# Mutating a minibinder against a Streptomyces Mth938-like domain-containing protein

Target sequence: MTDAAADADADTDARTKGYADGRTDGRTGAAIGGHPDGATASGPPGAAAPESTGRRSPVISRLEWGVMEVEGLPPGKDFVLYPGGGHPWDWAAHGTRHSPGVRPGDVRELIERGATVLVLSLGMDERLRIAPPTLELLRQTGVEAHVRETRAAAALYNSLAAGGRPVGGLFHSTC

Starting binder sequence: MSPDVRRALAKLDEVERGTATEQTRRELLAAIRRIIARESDPAKVNRIKFHGVIVLFPNYEPEEIAYAIKELKRVLRSL

Here is the predicted structure of the unmutated complex.
Amino acid sequence: MTDAAADADADTDARTKGYADGRTDGRTGAAIGGHPDGATASGPPGAAAPESTGRRSPVISRLEWGVMEVEGLPPGKDFVLYPGGGHPWDWAAHGTRHSPGVRPGDVRELIERGATVLVLSLGMDERLRIAPPTLELLRQTGVEAHVRETRAAAALYNSLAAGGRPVGGLFHSTC
Amino acid sequence: MSPDVRRALAKLDEVERGTATEQTRRELLAAIRRIIARESDPAKVNRIKFHGVIVLFPNYEPEEIAYAIKELKRVLRSL
């Protein structure tokens, strides 16, 4: 089974800079998912209704290679989603590349928008990394973060959003 | 404004001016810990922790630190 489109896209991306050590796979979620804060409070008020914003995280309604549809937003390829909304993810805003990966500024935006649980996607071919300073920041703050391949990330994000969690996410629907 | 918030803001001013000492950072950290312990909004706790780490720990870019100082002041003033 060949995926010529996927191969062509992968060859034209920043992938040529290598995979870099910034990728810690699902370990970041496990190492950071220690969840020192939100989960320990375990109160219906904090878990059931988004306290900080009073707004819900938008649901991802469709996900295919290079196409993502989110309720209330125009279709696109890459998204920043958070309680109350989202927008296209502009990788240039913080100098984000496949390697070394997701930057502190990308995650900071989710926190500033009121997310208390994060879902960070690695792309559908898992070629997107998370930069080392970003991993360290997540570790030091102990914020609940889940790192997954994009289809799994979207499924988890939707489950959290449907459960009323103030979830934020970064989604990359190609490589 | 709580005394801990007032203290944290004063120490952040020292960091922003470039006059912070080790004691300044210890006092800022202590004040932040007490503020977080009393804050019930997880989103505010996360914002305080996220920016506090960038201000208090090494290896962040100057622009990131400057942004974090301003944002930390903003969230603390909202308490």
């Amino acid at each position: 089974m060949t995926d010529a489109a996927a191969d062509a896209d992968a060859d034209t991306d920043a992938r040529t800079k290598g995979y870099a050590d910034g990728r810690t796979d699902g370990r970041t979620g496990a190492a950071i998912g220690g969840h020192p804060d939100g989960a320990t409070a375990s109160g219906p008020p904090g878990a059931a209704a988004p306290e900080s914003t009073g707004r819900r995280s938008p649901v991802i309604s469709r996900l295919e290679w290079g196409v993502m549809e989110v309720e209330g937003l125009p279709p696109g390829k890459d998204f920043v989603l958070y309680p109350g909304g989202g927008h296209p993810w502009d990788w240039a805003a913080h100098g984000t590349r496949h390697s070394p990966g997701v930057r502190p500024g990308d995650v900071r935006e989710l926190i500033e928008r009121g997310a208390t649980v994060l879902v960070l996607s690695l792309g559908m071919d898992e070629r997107l990394r998370i930069a080392p300073p970003t991993l360290e920041l997540l570790r030091q703050t102990g914020v609940e973060a889940h790192v997954r391949e994009t289809r799994a990330a979207a499924a988890l994000y939707n489950s959290l959003a449907a459960g009323g969690r103030p979830v934020g996410g970064l989604f990359h629907s190609t490589c | 404004m709580s005394p801990d918030v007032r203290r944290a803001l004063a120490k952040l001013d020292e960091v922003e001016r470039g006059t912070a000492t080790e004691q300044t950072r210890r006092e800022l950290l202590a004040a932040i810990r007490r503020i977080i312990a009393r804050e019930s909004d997880p989103a505010k706790v996360n914002r305080i922790k996220f920016h506090g780490v960038i201000v208090l720990f090494p290896n962040y870019e100057p622009e990131e630190i400057a942004y974090a100082i301003k944002e930390l002041k903003r969230v603390l003033r909202s308490l």

All structures and binding effects described here are computed predictions, not measurements.

Round 1. The starting binder, our first template, receives A43Q/Y60N. A43, on helix 3, grazes target G114 and T116, while loop residue Y60 grazes target P133 and L137. The pair is predicted to weaken binding greatly, and the template stays. No reliable bound structure emerges, and such faint original contacts do not explain so large a loss.

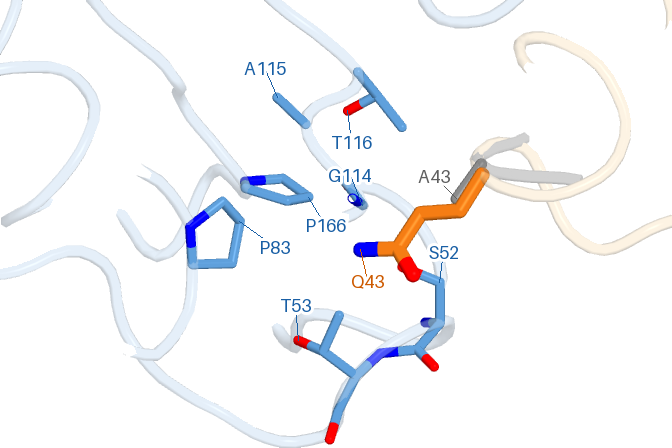
A43Q on the template's pose near target G114, A115 and T116, with the old side chain gray, the new one orange and target residues blue. In every panel, a dashed line is a polar contact in that particular model; only those that persist from model to model count as bonds in the text.

Round 2. Next comes K49Y/E71D. K49, on helix 3, rests against target T141 and hydrogen-bonds to its backbone; E71, on helix 4, lies near the similarly negative target E112. The modelled complex seems far more loosely bound, so neither mutation is kept. The variant cannot be placed with confidence. Losing the lysine's contact may matter, but the two effects cannot be separated.

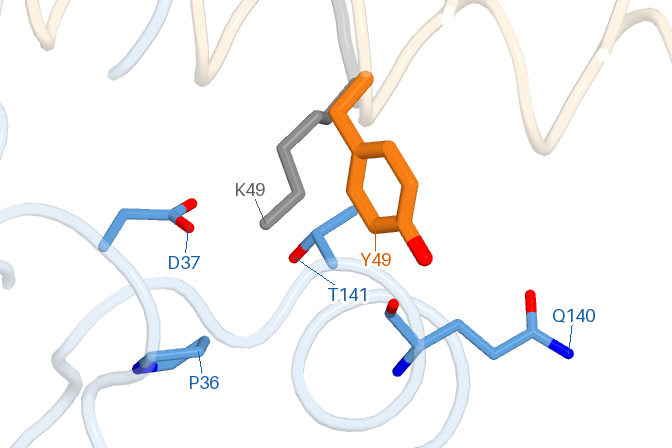
K49Y on the template's pose, with target P36, D37, Q140 and T141.

Round 3. K49E/F50R changes neighbors on helix 3. K49 touches target T141, and F50 nestles among target V107, R108, I111, L137 and T141. The predicted verdict is strongly destabilizing for binding, and the template stands. There is no dependable pose to inspect. Putting a charge into a largely hydrophobic patch is probably costly, though the charge reversal at 49 could also contribute.

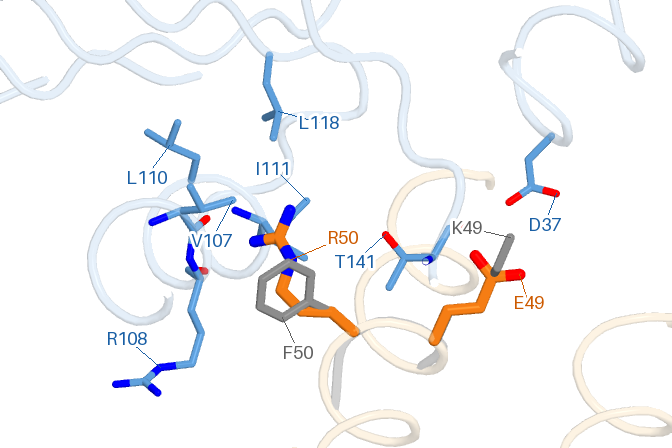
K49E/F50R on the template's pose, with target V107, R108, I111 and T141.

Round 4. V53I adds one carbon to a helix 3 side chain that lies against target L137 and Q140. Predicted affinity increases, and this variant becomes the template. I53 keeps both contacts and also reaches target T141, while the binder shifts and its F50 loses touch with that threonine. Isoleucine probably fills this space more fully while keeping valine's branched, nonpolar character.

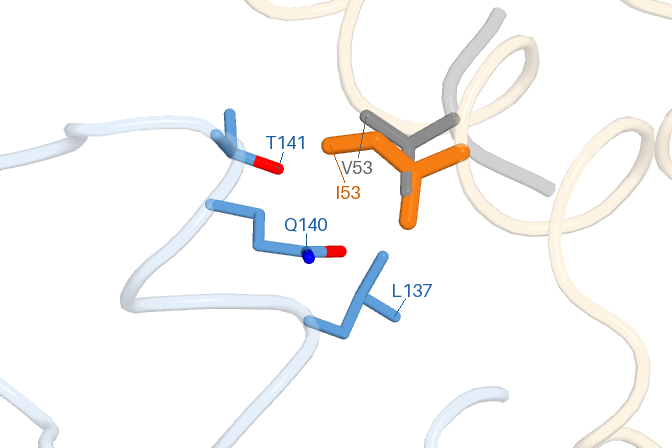
V53I beside target L137, Q140 and T141.

Round 5. N46L/Y67Q alters N46 on helix 3, which touches target V143, and Y67 on helix 4, which leans on target R108. The computed outcome is a gain in binding, and both mutations are carried forward. L46 contacts target I111, T141 and V143, and Q67 still meets R108. Binder F50 regains target T141, although K49 loses its hydrogen bond and A43 leaves target G114. Leucine plausibly suits these nonpolar surroundings better than an amide does, but its effect is not isolated.

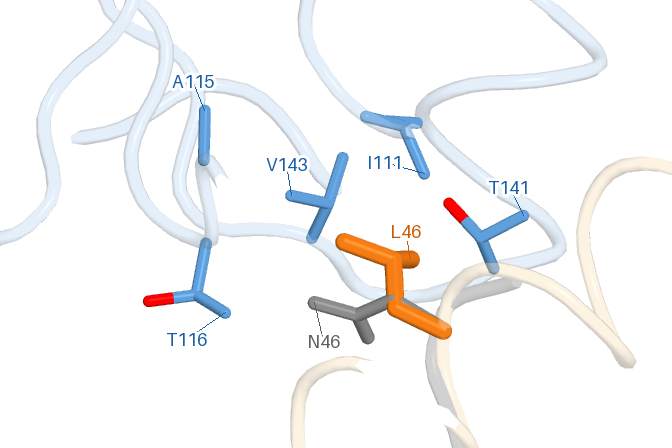
N46L among target I111, A115, T116, T141 and V143.

Round 6. I54W/E71W introduces two tryptophans. I54, on helix 3, touches target L137, and E71 sits against target E112. Modelled binding moves downward, so the template is retained. W54 adds target P104 and W71 adds target R108, but the binder shifts: L46 trades target I111 and T141 for T116, and F57 leaves target Q140. The bulky rings may win their contacts at the expense of the surrounding fit.

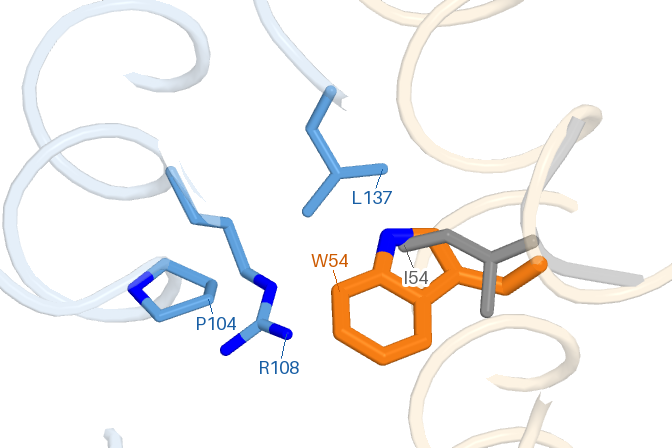
I54W with target P104, R108 and L137, the old binder overlaid on the new pose.

Round 7. F57Q/Q67E replaces loop residue F57, which lies on target Q140, and Q67, which lies on target R108. The pair is predicted to leave binding about as it is, and is not adopted. Q57 hydrogen-bonds to Q140, perhaps an even trade for the ring's packing. E67 touches R108 without forming a salt bridge, a reminder that neighboring opposite charges need not pair.

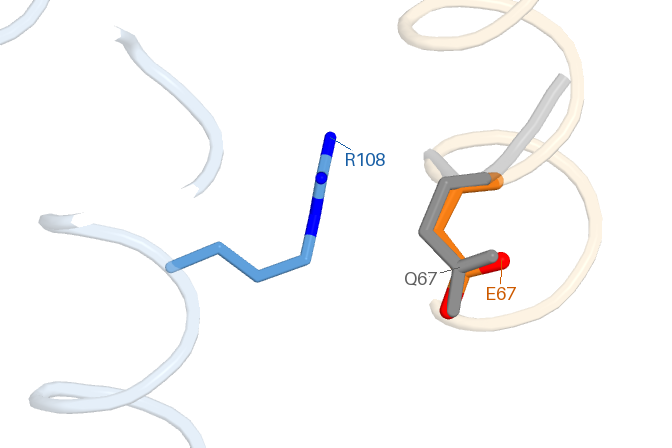
Q67E beside target R108.

Round 8. E64F/E71D changes two glutamates on helix 4. E64 forms a salt bridge with target R103 and touches P104, while E71 still abuts target E112. The modelled complex seems more tightly bound, and the variant becomes the template. F64 gives up the bridge and covers target P104 and G105. D71 remains near E112 but now forms a salt bridge with target R108. Elsewhere, binder L46 exchanges target I111 for T116, A43 regains target G114, and F57 and Y60 lose contacts. Either the ring or the shorter acid's new pairing could explain the gain.

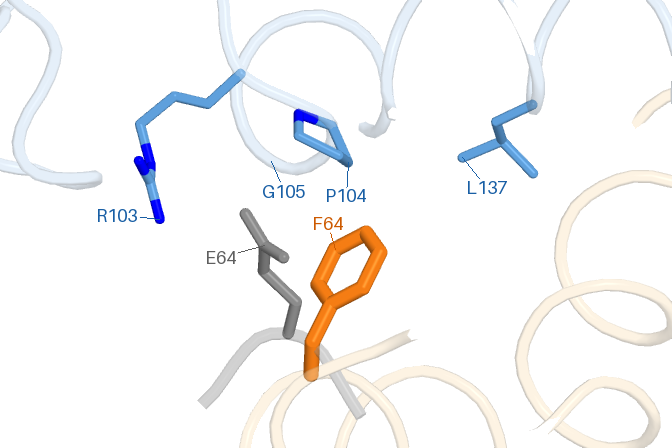
E64F with target R103, P104, G105 and L137.

Round 9. L46N/I53V restores two starting residues. L46 currently touches target T116, T141 and V143, and I53 touches target L137, Q140 and T141. Predicted affinity decreases, so the template keeps L46 and I53. N46 only skims the surface, whereas V53 retains the same partners. The salt bridges from binder R47 to target E112 and from binder D71 to target R108 also disappear. As in rounds 4 and 5, fuller nonpolar side chains seem to seat helix 3 better.

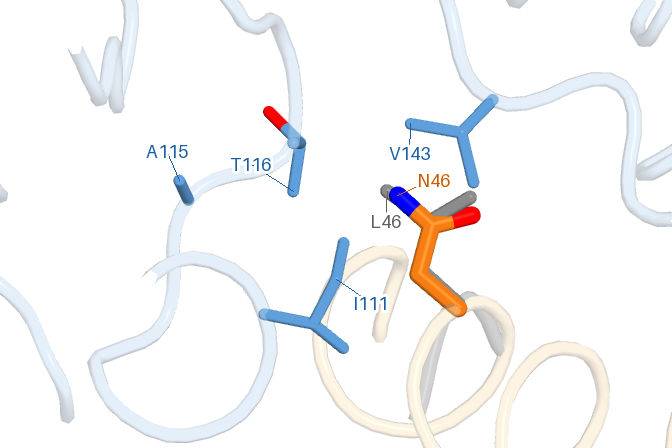
L46N with target I111, A115, T116 and V143, the old binder overlaid on the new pose.

Round 10. L46I/F64E reshapes the leucine facing target T116, T141 and V143 and removes the ring over target P104 and G105. The computed outcome is no real change in binding, and the template stays. I46 meets target I111, T116 and V143, and E64 recovers its salt bridge with target R103. Position 64 may work through either packing or charge pairing, although the two mutations could also offset each other.

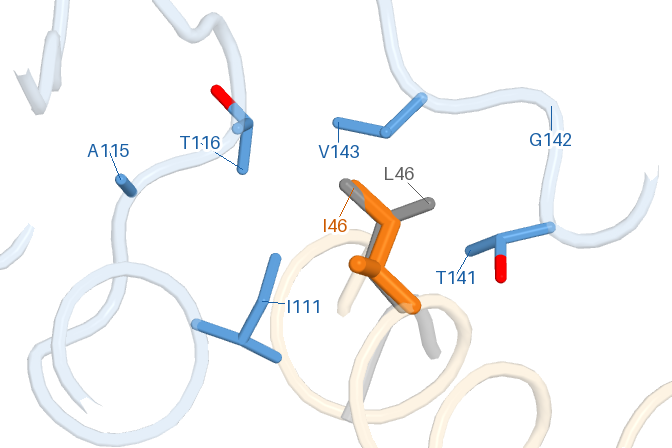
L46I among target I111, T116, T141 and V143.

Round 11. R47M/R74E removes two positive charges. R47, on helix 3, lies along target I111 and E112 and forms a salt bridge with the latter; R74, on helix 4, only brushes E112. Binding moves downward in the prediction, and both mutations are dropped. In a shifted pose, M47 preserves the packing but cannot form the bridge, and E74 has no lasting contact. The acidic target E112 probably favors positive charge nearby.

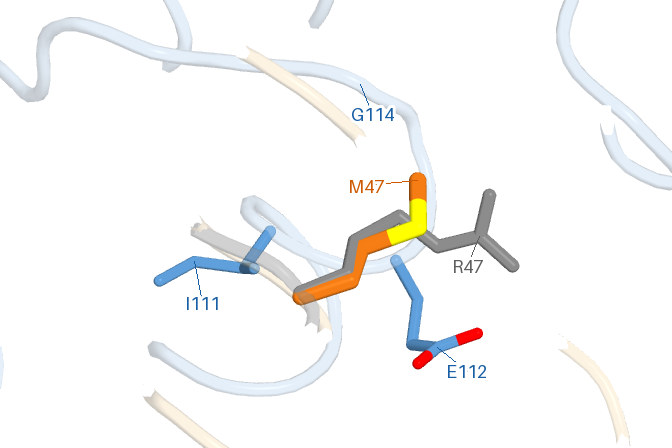
R47M with target I111, E112 and G114, the old binder overlaid on the new pose.

Round 12. K49P/D71M replaces the lysine on target T141 and the aspartate paired with target R108. These mutations are expected to weaken binding severely, leaving the template in place. No trustworthy complex is obtained. Both are plausible causes, since proline interrupts a helix's backbone hydrogen bonds and methionine cannot make a salt bridge.

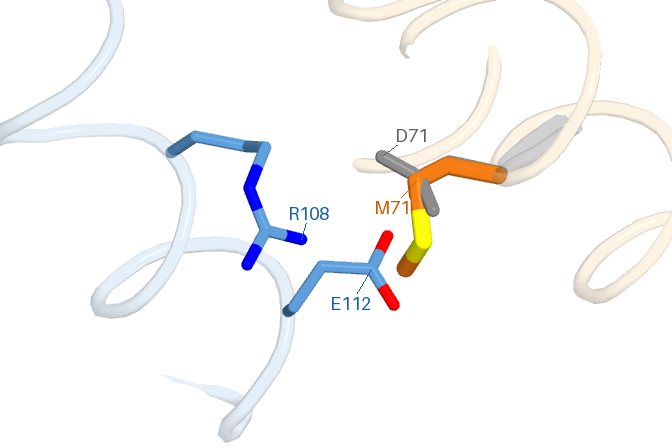
D71M on the template's pose, with target R108 and E112.

Round 13. A43S/F50W adds a hydroxyl beside target G114 and enlarges the ring that sits among target V107, R108, I111, L137 and T141. The modelled complex seems about as tightly bound, and the template is unchanged. S43 still touches G114, while W50 gains target P104 and L138 and loses R108. The patch apparently has room for tryptophan here, but a wider reach brings no evident benefit.

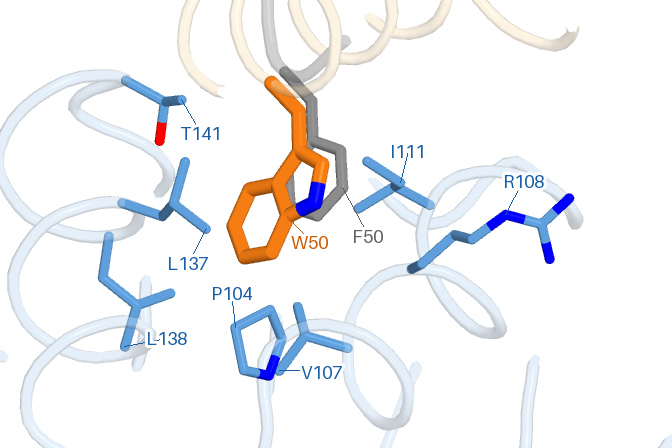
F50W among target P104, V107, I111, L137 and L138.

Round 14. F50W/Q67Y combines the same enlargement in the hydrophobic patch with a change at Q67, now only lightly touching target R108. The predicted verdict is strongly destabilizing for binding, and the variant is set aside. It has no reliable pose, so contacts cannot explain the result. W50 is tolerated in round 13 and Y67 in the starting binder, which suggests that these large rings depend on their neighbors, possibly crowding the interface when combined.

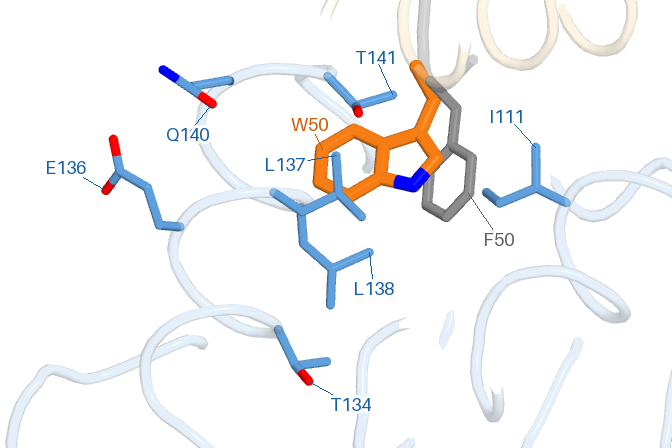
F50W on the template's pose, with target I111, L137, L138 and T141.

Round 15. R47F/K49T replaces the arginine bridging to target E112 and the lysine resting on target T141. Computed affinity falls far below that of the template, which is retained. The binder shifts, with F47 touching target P50 and E112 and T49 scarcely reaching T141. Both R47's salt bridge and the one from binder D71 to target R108 are gone. Lost charge pairing and the shorter reach at 49 may both contribute.

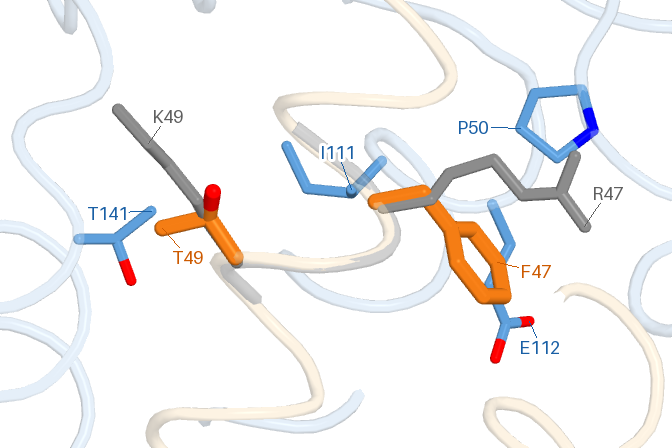
R47F/K49T with target P50, I111, E112 and T141, the old binder overlaid on the new pose.

Round 16. D41H/D71V removes two acids. Loop residue D41 hydrogen-bonds to target S52, and D71 pairs with target R108 while touching E112. The predicted outcome is a large loss of binding, so neither mutation is kept. The pose shifts, H41 finds no steady partner, and V71 touches only E112. Losing the two polar links probably outweighs any relief of charge repulsion.

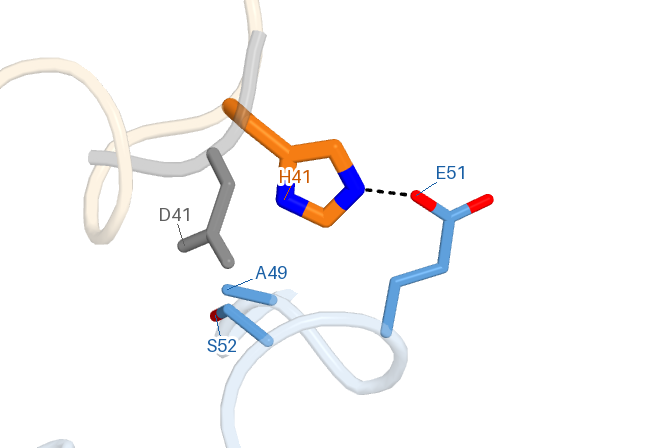
D41H near target A49, E51 and S52.

The best design is the template from round 8. It carries N46L/V53I/E64F/Y67Q/E71D and is predicted, with a confidently modelled interface, to bind far better than the starting binder.

Final binder sequence: MSPDVRRALAKLDEVERGTATEQTRRELLAAIRRIIARESDPAKVLRIKFHGIIVLFPNYEPEFIAQAIKDLKRVLRSL

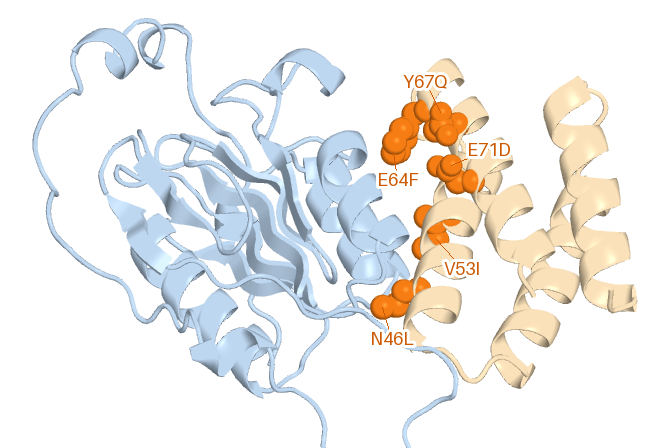
The whole final complex, with the target pale blue, the binder pale orange and side chains that differ from the start as orange spheres.

Against this target, the predictions favor a nonpolar face on binder helix 3 covering target V107, I111, L137, T141 and V143. That means phenylalanine at 50, leucine or perhaps isoleucine at 46, and isoleucine at 53 and 54. Only V53I is tested alone, so the other preferences are inferred from paired mutations.

Around this core, the predictions favor complementary polar partners: binder R47 and H51 for target E112, binder D71 for target R108, and binder D41 for target S52. Binder position 64 appears to accept either a ring over target P104 and G105 or a glutamate facing target R103, and position 67 either glutamine or glutamate. Binder K49 is best left against target T141, since every pair that replaces it fares far worse. The models argue against a charge at 50, proline within helix 3, removal of the salt-bridging residues at 47 and 71, and adding bulky rings together at 54 and 71 or at 50 and 67.